Side-chain replacements in a minibinder against a Phaeodactylibacter thioredoxin domain-containing protein

The target was a thioredoxin domain-containing protein from Phaeodactylibacter sp., possibly just one domain of it.

Target sequence: MEQWLIEIQPESFEPEVLKCSKPALVTFLKKGVASGDMLIAVLKRFAHESKSGVAFFKIDVEQCSEIATRYRISKIPMTLVFIKGKVAAHFFGVVSAQKVKNTIEAALR

Starting binder: MELSDRIDERLILLIDKFLKKQFEKFKKPNASAQERADVKKELKIFVSEVKKILKENGQEELAEAFESFVKRLFGLN

Modelled complex:
């Protein structure tokens, strides 16, 4: 059971991500594209080790195409950091856990 | 450096293309034992080369994550 990572459905984006009380790290990816799954593996280690107050979500760009268009997702994997419903930071591709940590910390300043 | 914190975009595209091709071969319902063994051999070579590139760029953590990911994807030990 994968409890640390919530897959977003089109109808759940607003209540789960935009209304989230914690920083929400949202990864846009596509089923069958390995780099997205690689990034998820890095994020799993980060979530386990840091015990941070960050909520983790993934969005399949084909299942949630309107959301992907709204945020102008043109390449994957793309990760957005939401704070109080607004994008505060982002990064593209497969990054280290340290980059994830630094990006979140910068967004919270 | 900031480049050392992410896998190069060209390398990401190469990884995605190669692994998709190998995964389709590996998971074919009618794949022979030899075909699966050939995929494993090609994967070992590819993983070694990608790890070398990542390590040369100072990206040891990403090299280890990549290897672990491939092993899980293909059920390798």
């Amino acid at each position: 059971m994968e409890q640390w990572l919530i897959e977003i459905q089109p109808e759940s984006f607003e209540p789960e991500v935009l209304k989230c009380s914690k920083p929400a790290l949202v990864t846009f990816l596509k089923k069958g594209v390995a780099s997205g799954d690689m990034l998820i593996a890095v994020l799993k280690r980060f979530a386990h080790e840091s015990k941070s107050g960050v909520a983790f979500f993934k969005i399949d760009v084909e299942q949630c195409s309107e959301i992907a268009t709204r945020y102008r997702i043109s390449k994957i994997p793309m990760t957005l950091v939401f704070i109080k419903g607004k994008v505060a930071a982002h990064f593209f591709g497969v990054v280290s856990a340290q980059k994830v940590k630094n990006t979140i910390e910068a967004a919270l300043r | 450096m900031e480049l050392s914190d992410r896998i190069d975009e060209r390398l990401i595209l190469l990884i995605d293309k190669f692994l998709k091709k190998q995964f389709e071969k590996f998971k074919k319902p009618n794949a022979s034992a030899q075909e699966r063994a050939d995929v494993k051999k090609e994967l070992k070579i590819f993983v070694s080369e990608v790890k070398k590139i990542l390590k040369e760029n100072g990206q040891e953590e990403l090299a280890e994550a990549f290897e672990s990911f491939v092993k899980r994807l293909f059920g390798l030990n």

All structures and binding effects here were computed, and none was measured in a lab.

The first mutant, D5E/L62V/A65G, increased the binder's predicted affinity. Glu5, in the N-terminal loop, kept the backbone hydrogen bond to target Ser96. In helix 3, Leu62 had rested against target Val95 and Ser96, whereas the smaller Val62 met Met38 and Val94, and Gly65 grazed the target helix around Met38. The binder shifted, bringing its Ile12 onto target Ser35 and Met38 and costing its Glu9 a salt bridge to target Lys75. Smaller side chains may have let helix 3 settle closer, though no single replacement could be credited. This became the current lead.

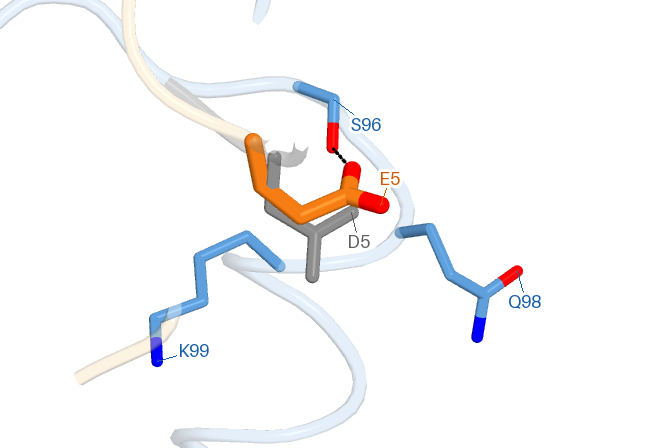
D5E beside target Ser96, Gln98 and Lys99, with the old side chain gray, the new one orange and target residues blue. Dashes in these pictures mark polar contacts in a single prediction; the description keeps to bonds found in a majority of the models.

What I7P did to predicted binding was weaken it sharply. Ile7, in the binder's loop, had lain against target Val94 and shared a backbone hydrogen bond with it, and the mutant could not be placed reliably. Proline has no backbone NH and restricts the chain, so it may have disrupted that pairing. The lead stayed.

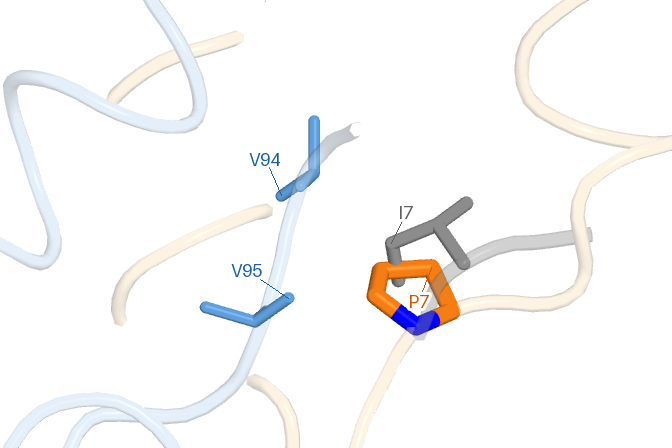
I7P with target Val94 and Val95.

The computed verdict on R6M/L54F/E61Y/V62A was strongly detrimental, and it was dropped. Binder Arg6 had covered target Phe92, Gly93 and Val95, while Leu54 in helix 2 only brushed Met38. Tyr61 could not form the salt bridge that Glu61, in helix 3, made with target Arg45, and Ala62 offered less surface to target Met38 and Val94. Any of these could have contributed.

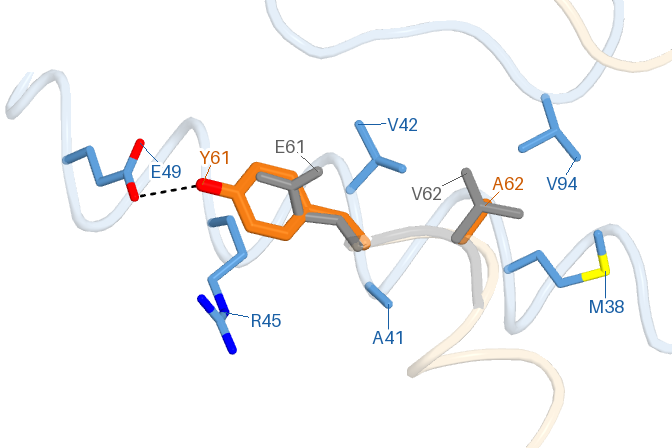
E61Y and V62A near target Met38, Val42, Arg45 and Val94.

M1E/I12Q/E61L/F69I greatly decreased predicted affinity, leaving no dependable binding mode. Binder Met1 had no lasting contact, but Gln12 put a polar group where isoleucine had met target Met38, and Leu61 removed the charge facing target Arg45. Ile69 replaced a helix 3 ring that had spread over target Gly32, Val33, Ala34 and Asp37. With so much disturbed, the blame could not be divided.

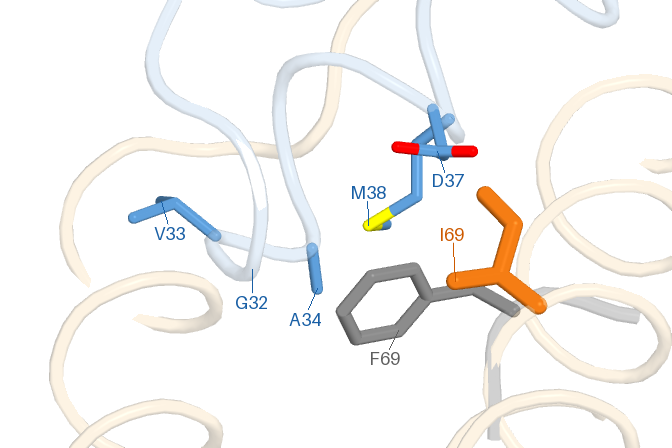
F69I laid onto the earlier pose, with target Gly32, Val33, Ala34, Asp37 and Met38.

L73D weakened modelled binding severely and was also discarded. Leu73, late in helix 3, had no persistent contact with the target, so the contacts did not explain this. Aspartate is charged and a poor helix former, and might have unsettled the binder's own fold.

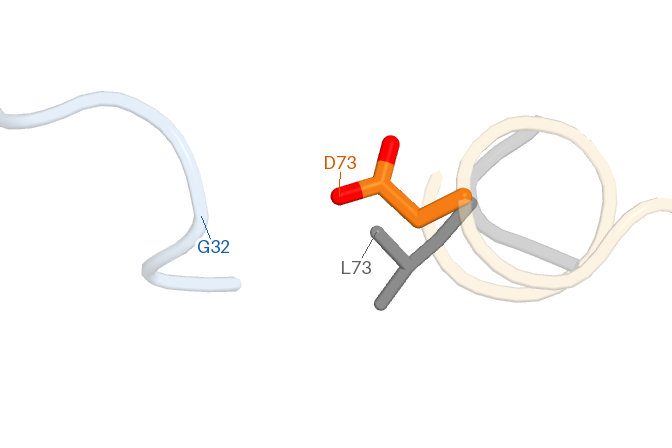
L73D near target Gly32.

For E61P, the prediction came out detrimental. Binder Glu61 had leaned on target Val42 and Arg45 and paired with the arginine's positive charge. Proline removes that charge and can strain a helix, either of which could account for the uncertain placement. Glu61 stayed.

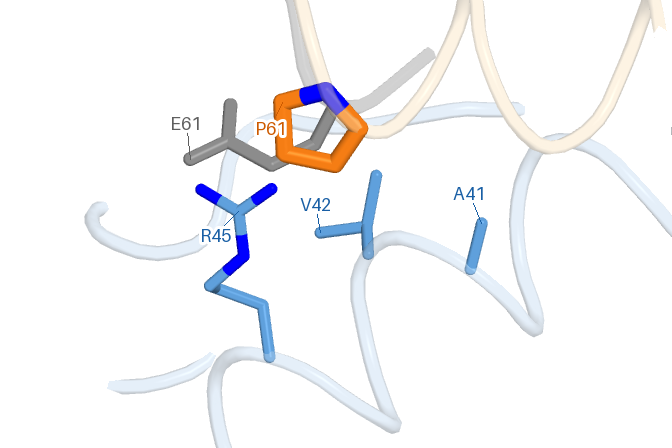
E61P with target Ala41, Val42 and Arg45.

With E5D/I15L/V62L, predicted affinity fell steeply. Two replacements restored starting residues: one shortened binder Glu5, which lay by target Ser96 and Lys99, and the other enlarged Val62 against target Met38 and Val94. The third reshaped Ile15 in helix 1, also against Met38. The fit around that methionine may have been sensitive to shape, but no replacement was isolated, and none was kept.

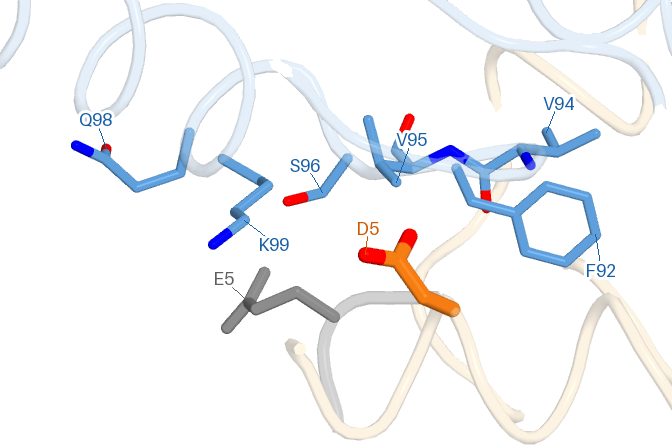
E5D laid onto the earlier pose, near target Val94, Val95, Ser96, Gln98 and Lys99.

The effect of D16Q was to weaken computed binding drastically. In the current lead, Asp16 in helix 1 only skimmed target Val33, which hardly explained the loss. In the starting design, however, it had hydrogen-bonded to both the side chain and backbone of target Ser35. A longer, neutral glutamine plausibly suited that spot less well, and the aspartate remained.

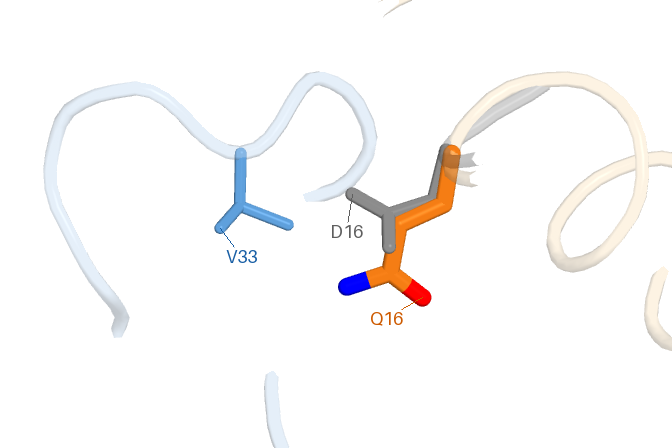
D16Q laid onto the earlier pose, beside target Val33.

E2D/L19E/E61L/V62P was judged highly detrimental in the prediction. Binder Glu2 had no regular partner, and Leu19 in helix 1 just reached target Ala34. The mutant put a charge at that nonpolar spot, removed the acid facing target Arg45, and placed a proline in helix 3 where valine had met target Met38 and Val94. All were plausible liabilities, and the lead stood.

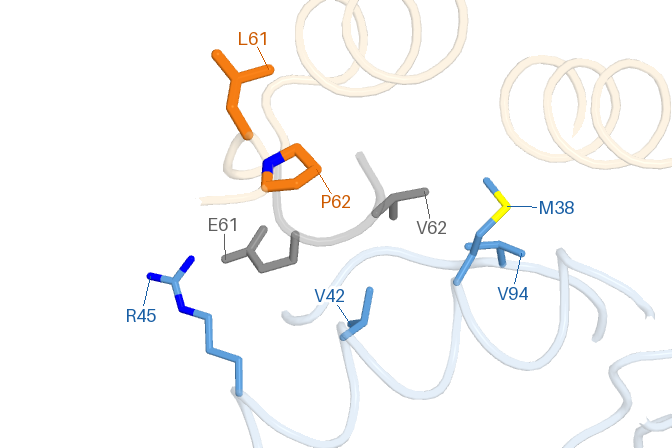
E61L and V62P laid onto the earlier pose, with target Met38, Val42, Arg45 and Val94.

F66L raised the binder's predicted affinity. Both phenylalanine and leucine at this helix 3 position contacted target Met38, so the visible differences lay elsewhere. Binder Ile7 gained contact with target Val95, Ile12 with Val94 and Asp16 with Val33, while binder Glu5 let go of Ser96 and Lys99, and Arg6 of Phe92. A smaller hydrophobic side chain perhaps let its neighbors seat better. This mutant became the current lead.

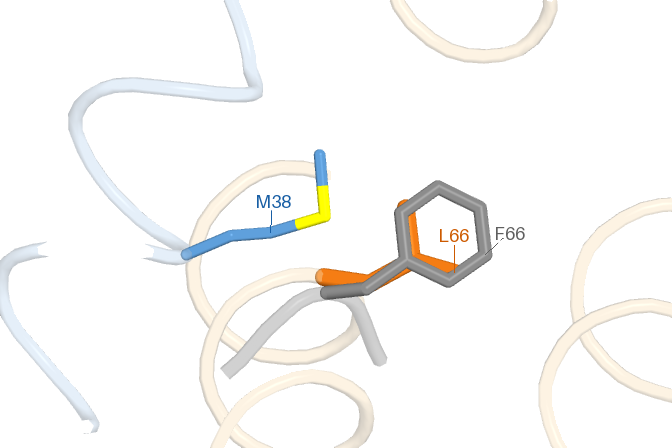
F66L against target Met38.

D16T/F69Y/R72V/L73K left modelled binding far weaker and was not kept. In the current lead, Asp16 hydrogen-bonded to the backbone of target Ala34 and Ser35 and to the serine's side chain. Binder Arg72, in helix 3, bonded to the backbone of target Lys31 and formed a salt bridge with Asp37. Threonine lacks the carboxylate, and valine can make neither of the arginine's bonds. The mutant also added a hydroxyl to the Phe69 ring and a charge where Leu73 skimmed target Lys31 and Gly32, so the causes were entangled.

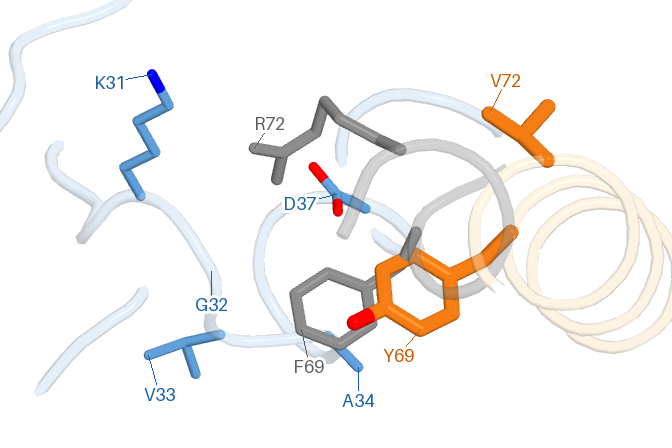
F69Y and R72V with target Lys31, Gly32, Val33, Ala34 and Asp37.

The computed verdict on R6Q was inconsequential. Neither arginine nor glutamine at this loop position held a lasting contact with the target, which fitted the lack of effect. The current lead kept Arg6.

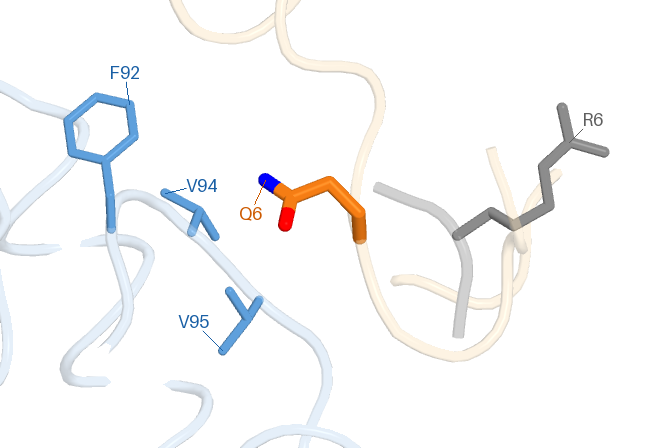
R6Q near target Phe92, Val94 and Val95, with the old binder laid onto the new pose.

I15L/L19I/G65N/R72M lowered predicted affinity by a wide margin. The helix 1 replacements reshaped side chains at target Met38 and Ala34. Asn65 added bulk where the binder's glycine passed close to target Asp37, Met38 and Ala41, and Met72 gave up the charge that paired with Asp37. Crowding and the lost salt bridge were reasonable suspects, though neither was tested alone. The lead was unchanged.

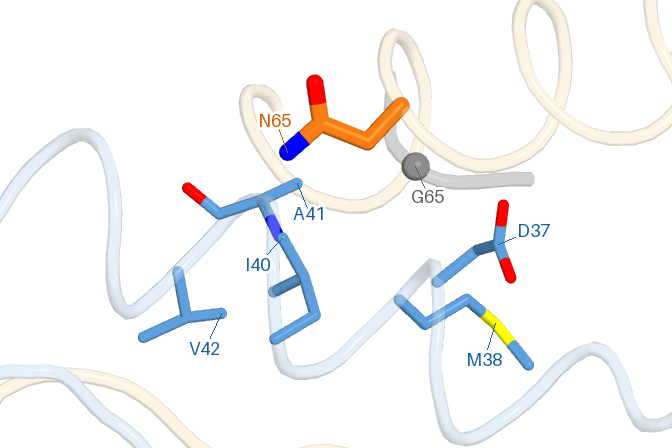
G65N laid onto the earlier pose, facing target Asp37, Met38, Ile40, Ala41 and Val42.

Modelled binding was weakened heavily by E5Q/L19V/E61R/F69R, which was set aside. Binder Glu5 had touched target Gln98, and Leu19 had marginal contact with Ala34. The more drastic replacements were Arg61, which set a positive charge opposite target Arg45, and Arg69, which exchanged the ring covering target Gly32 to Ala34 for a flexible, charged chain. Repulsion and lost packing may both have contributed.

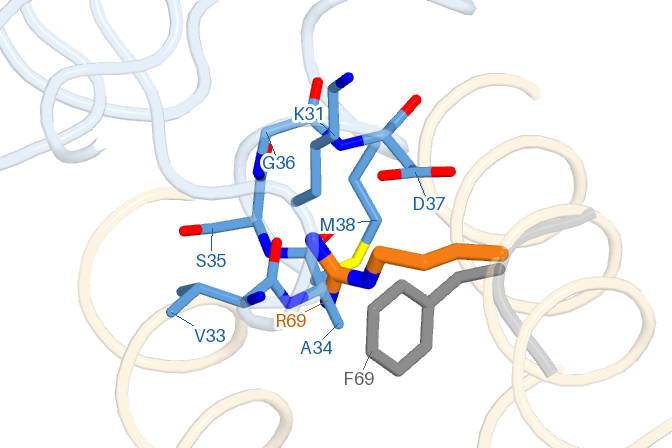
F69R laid onto the earlier pose, near target Lys31, Val33, Ala34, Ser35 and Asp37.

E5Q/D16L/G65D came out strongly detrimental in the calculation and was not carried forward. Gln5 neutralized the binder residue by target Gln98. Leu16 could not accept the hydrogen bonds from target Ala34 and Ser35, and Asp65 brought bulk and negative charge near target Asp37. The result agreed with D16Q, although it did not isolate position 16.

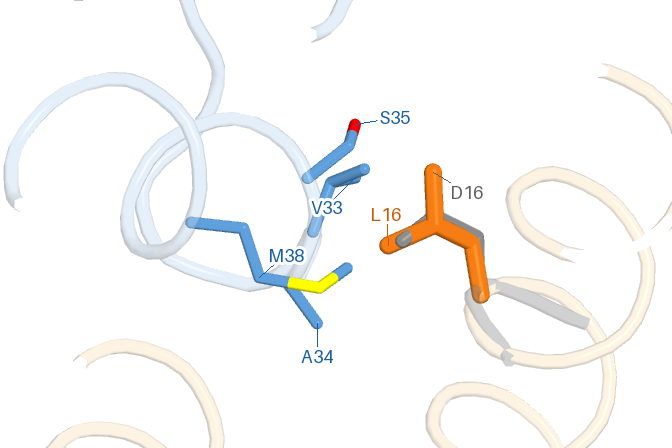
D16L laid onto the earlier pose, with target Val33, Ala34, Ser35 and Met38.

I7P, now made in the lead carrying Leu66, did not appreciably alter predicted affinity. Proline lay against target Val94 and Val95 just as isoleucine had, though binder Asp16 lost contact with target Val33. In this lead Ile7 showed no steady backbone hydrogen bond to Val94, which may be why proline was tolerated here and not earlier. The lead stayed as it was.

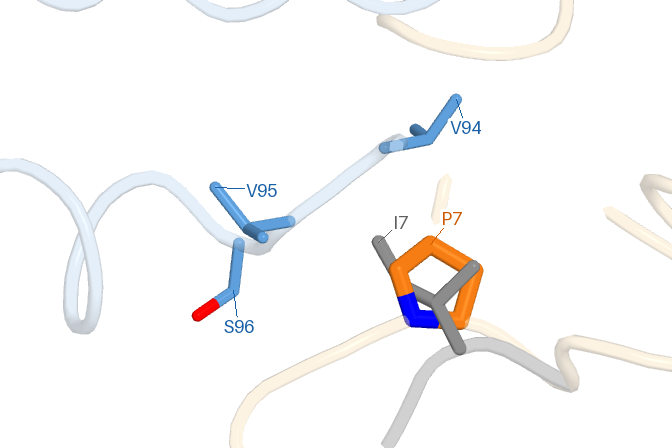
I7P with target Val94, Val95 and Ser96.

What S4G/R6Q/I7P/Q22K did to predicted binding was strengthen it. Binder Gln6 now touched target Val95 and hydrogen-bonded to the backbone of Ser96, where arginine had made no lasting contact, and Pro7 stayed on Val94 and Val95. Gly4 only grazed target Ser96, as serine had, and position 22 in helix 1 remained out of contact. Since R6Q and I7P had each been neutral alone, the loop replacements may have worked together to position the glutamine, though a role for Lys22 could not be excluded. All four went into the current lead.

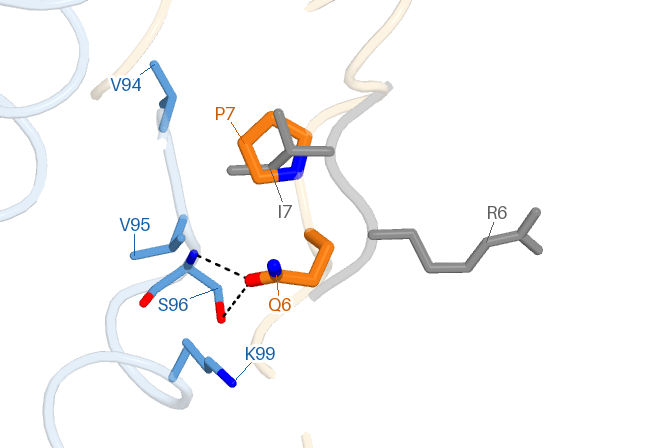
I7P and R6Q with target Val94, Val95, Ser96 and Lys99.

L43V proved beneficial in the prediction and was kept. Neither leucine nor valine at this helix 2 position had a steady target contact, so the interface offered no explanation. An adjustment within the binder's own fold was one possibility.

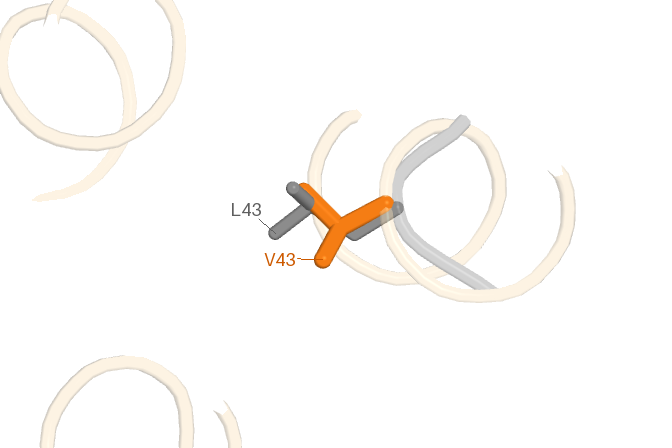
L43V, with no target residue close enough to be drawn.

That mutant was the best design overall, carrying S4G/D5E/R6Q/I7P/Q22K/L43V/L62V/A65G/F66L. It was predicted to bind far better than the starting design, with a confidently modelled interface.

Final binder: MELGEQPDERLILLIDKFLKKKFEKFKKPNASAQERADVKKEVKIFVSEVKKILKENGQEEVAEGLESFVKRLFGLN

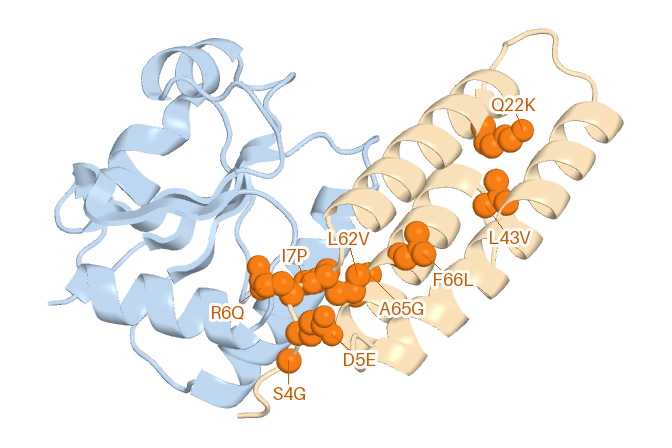
The whole final complex, with the target pale blue, the binder pale orange and side chains that differ from the start as orange spheres.

The predictions favored a hydrophobic cluster around target Met38, supplied by binder Ile12, Ile15, Val62 and Leu66, with Ile12 and Val62 also reaching target Val94. Moderate size seemed to suit it: leucine beat phenylalanine at 66, and valine at 62 and glycine at 65 arrived together in an improved design. Binder Phe69 added a broad ring over target Gly32 to Ala34 and Asp37, with Leu73 beside Gly32.

Around that core, the predictions favored matched polar groups: a short acid at binder position 16 for target Ala34 and Ser35, an acid at 61 for Arg45, and arginine at 72 for Asp37 and the Lys31 backbone. The target's Val94 to Ser96 loop was best served by binder Gln6 and Pro7 in combination with the replacements that accompanied them. Binder Met1 also reached target Phe46 and Ala97, and Leu3 reached Gln98.

The clearest things to avoid, on these predictions, were glutamine at 16, proline at 61, aspartate at 73, and proline at 7 while that residue's backbone was paired with target Val94. Larger residues at 65 and any replacement of Phe69 or Arg72 also fared badly, but only alongside other replacements, so those warnings were less certain.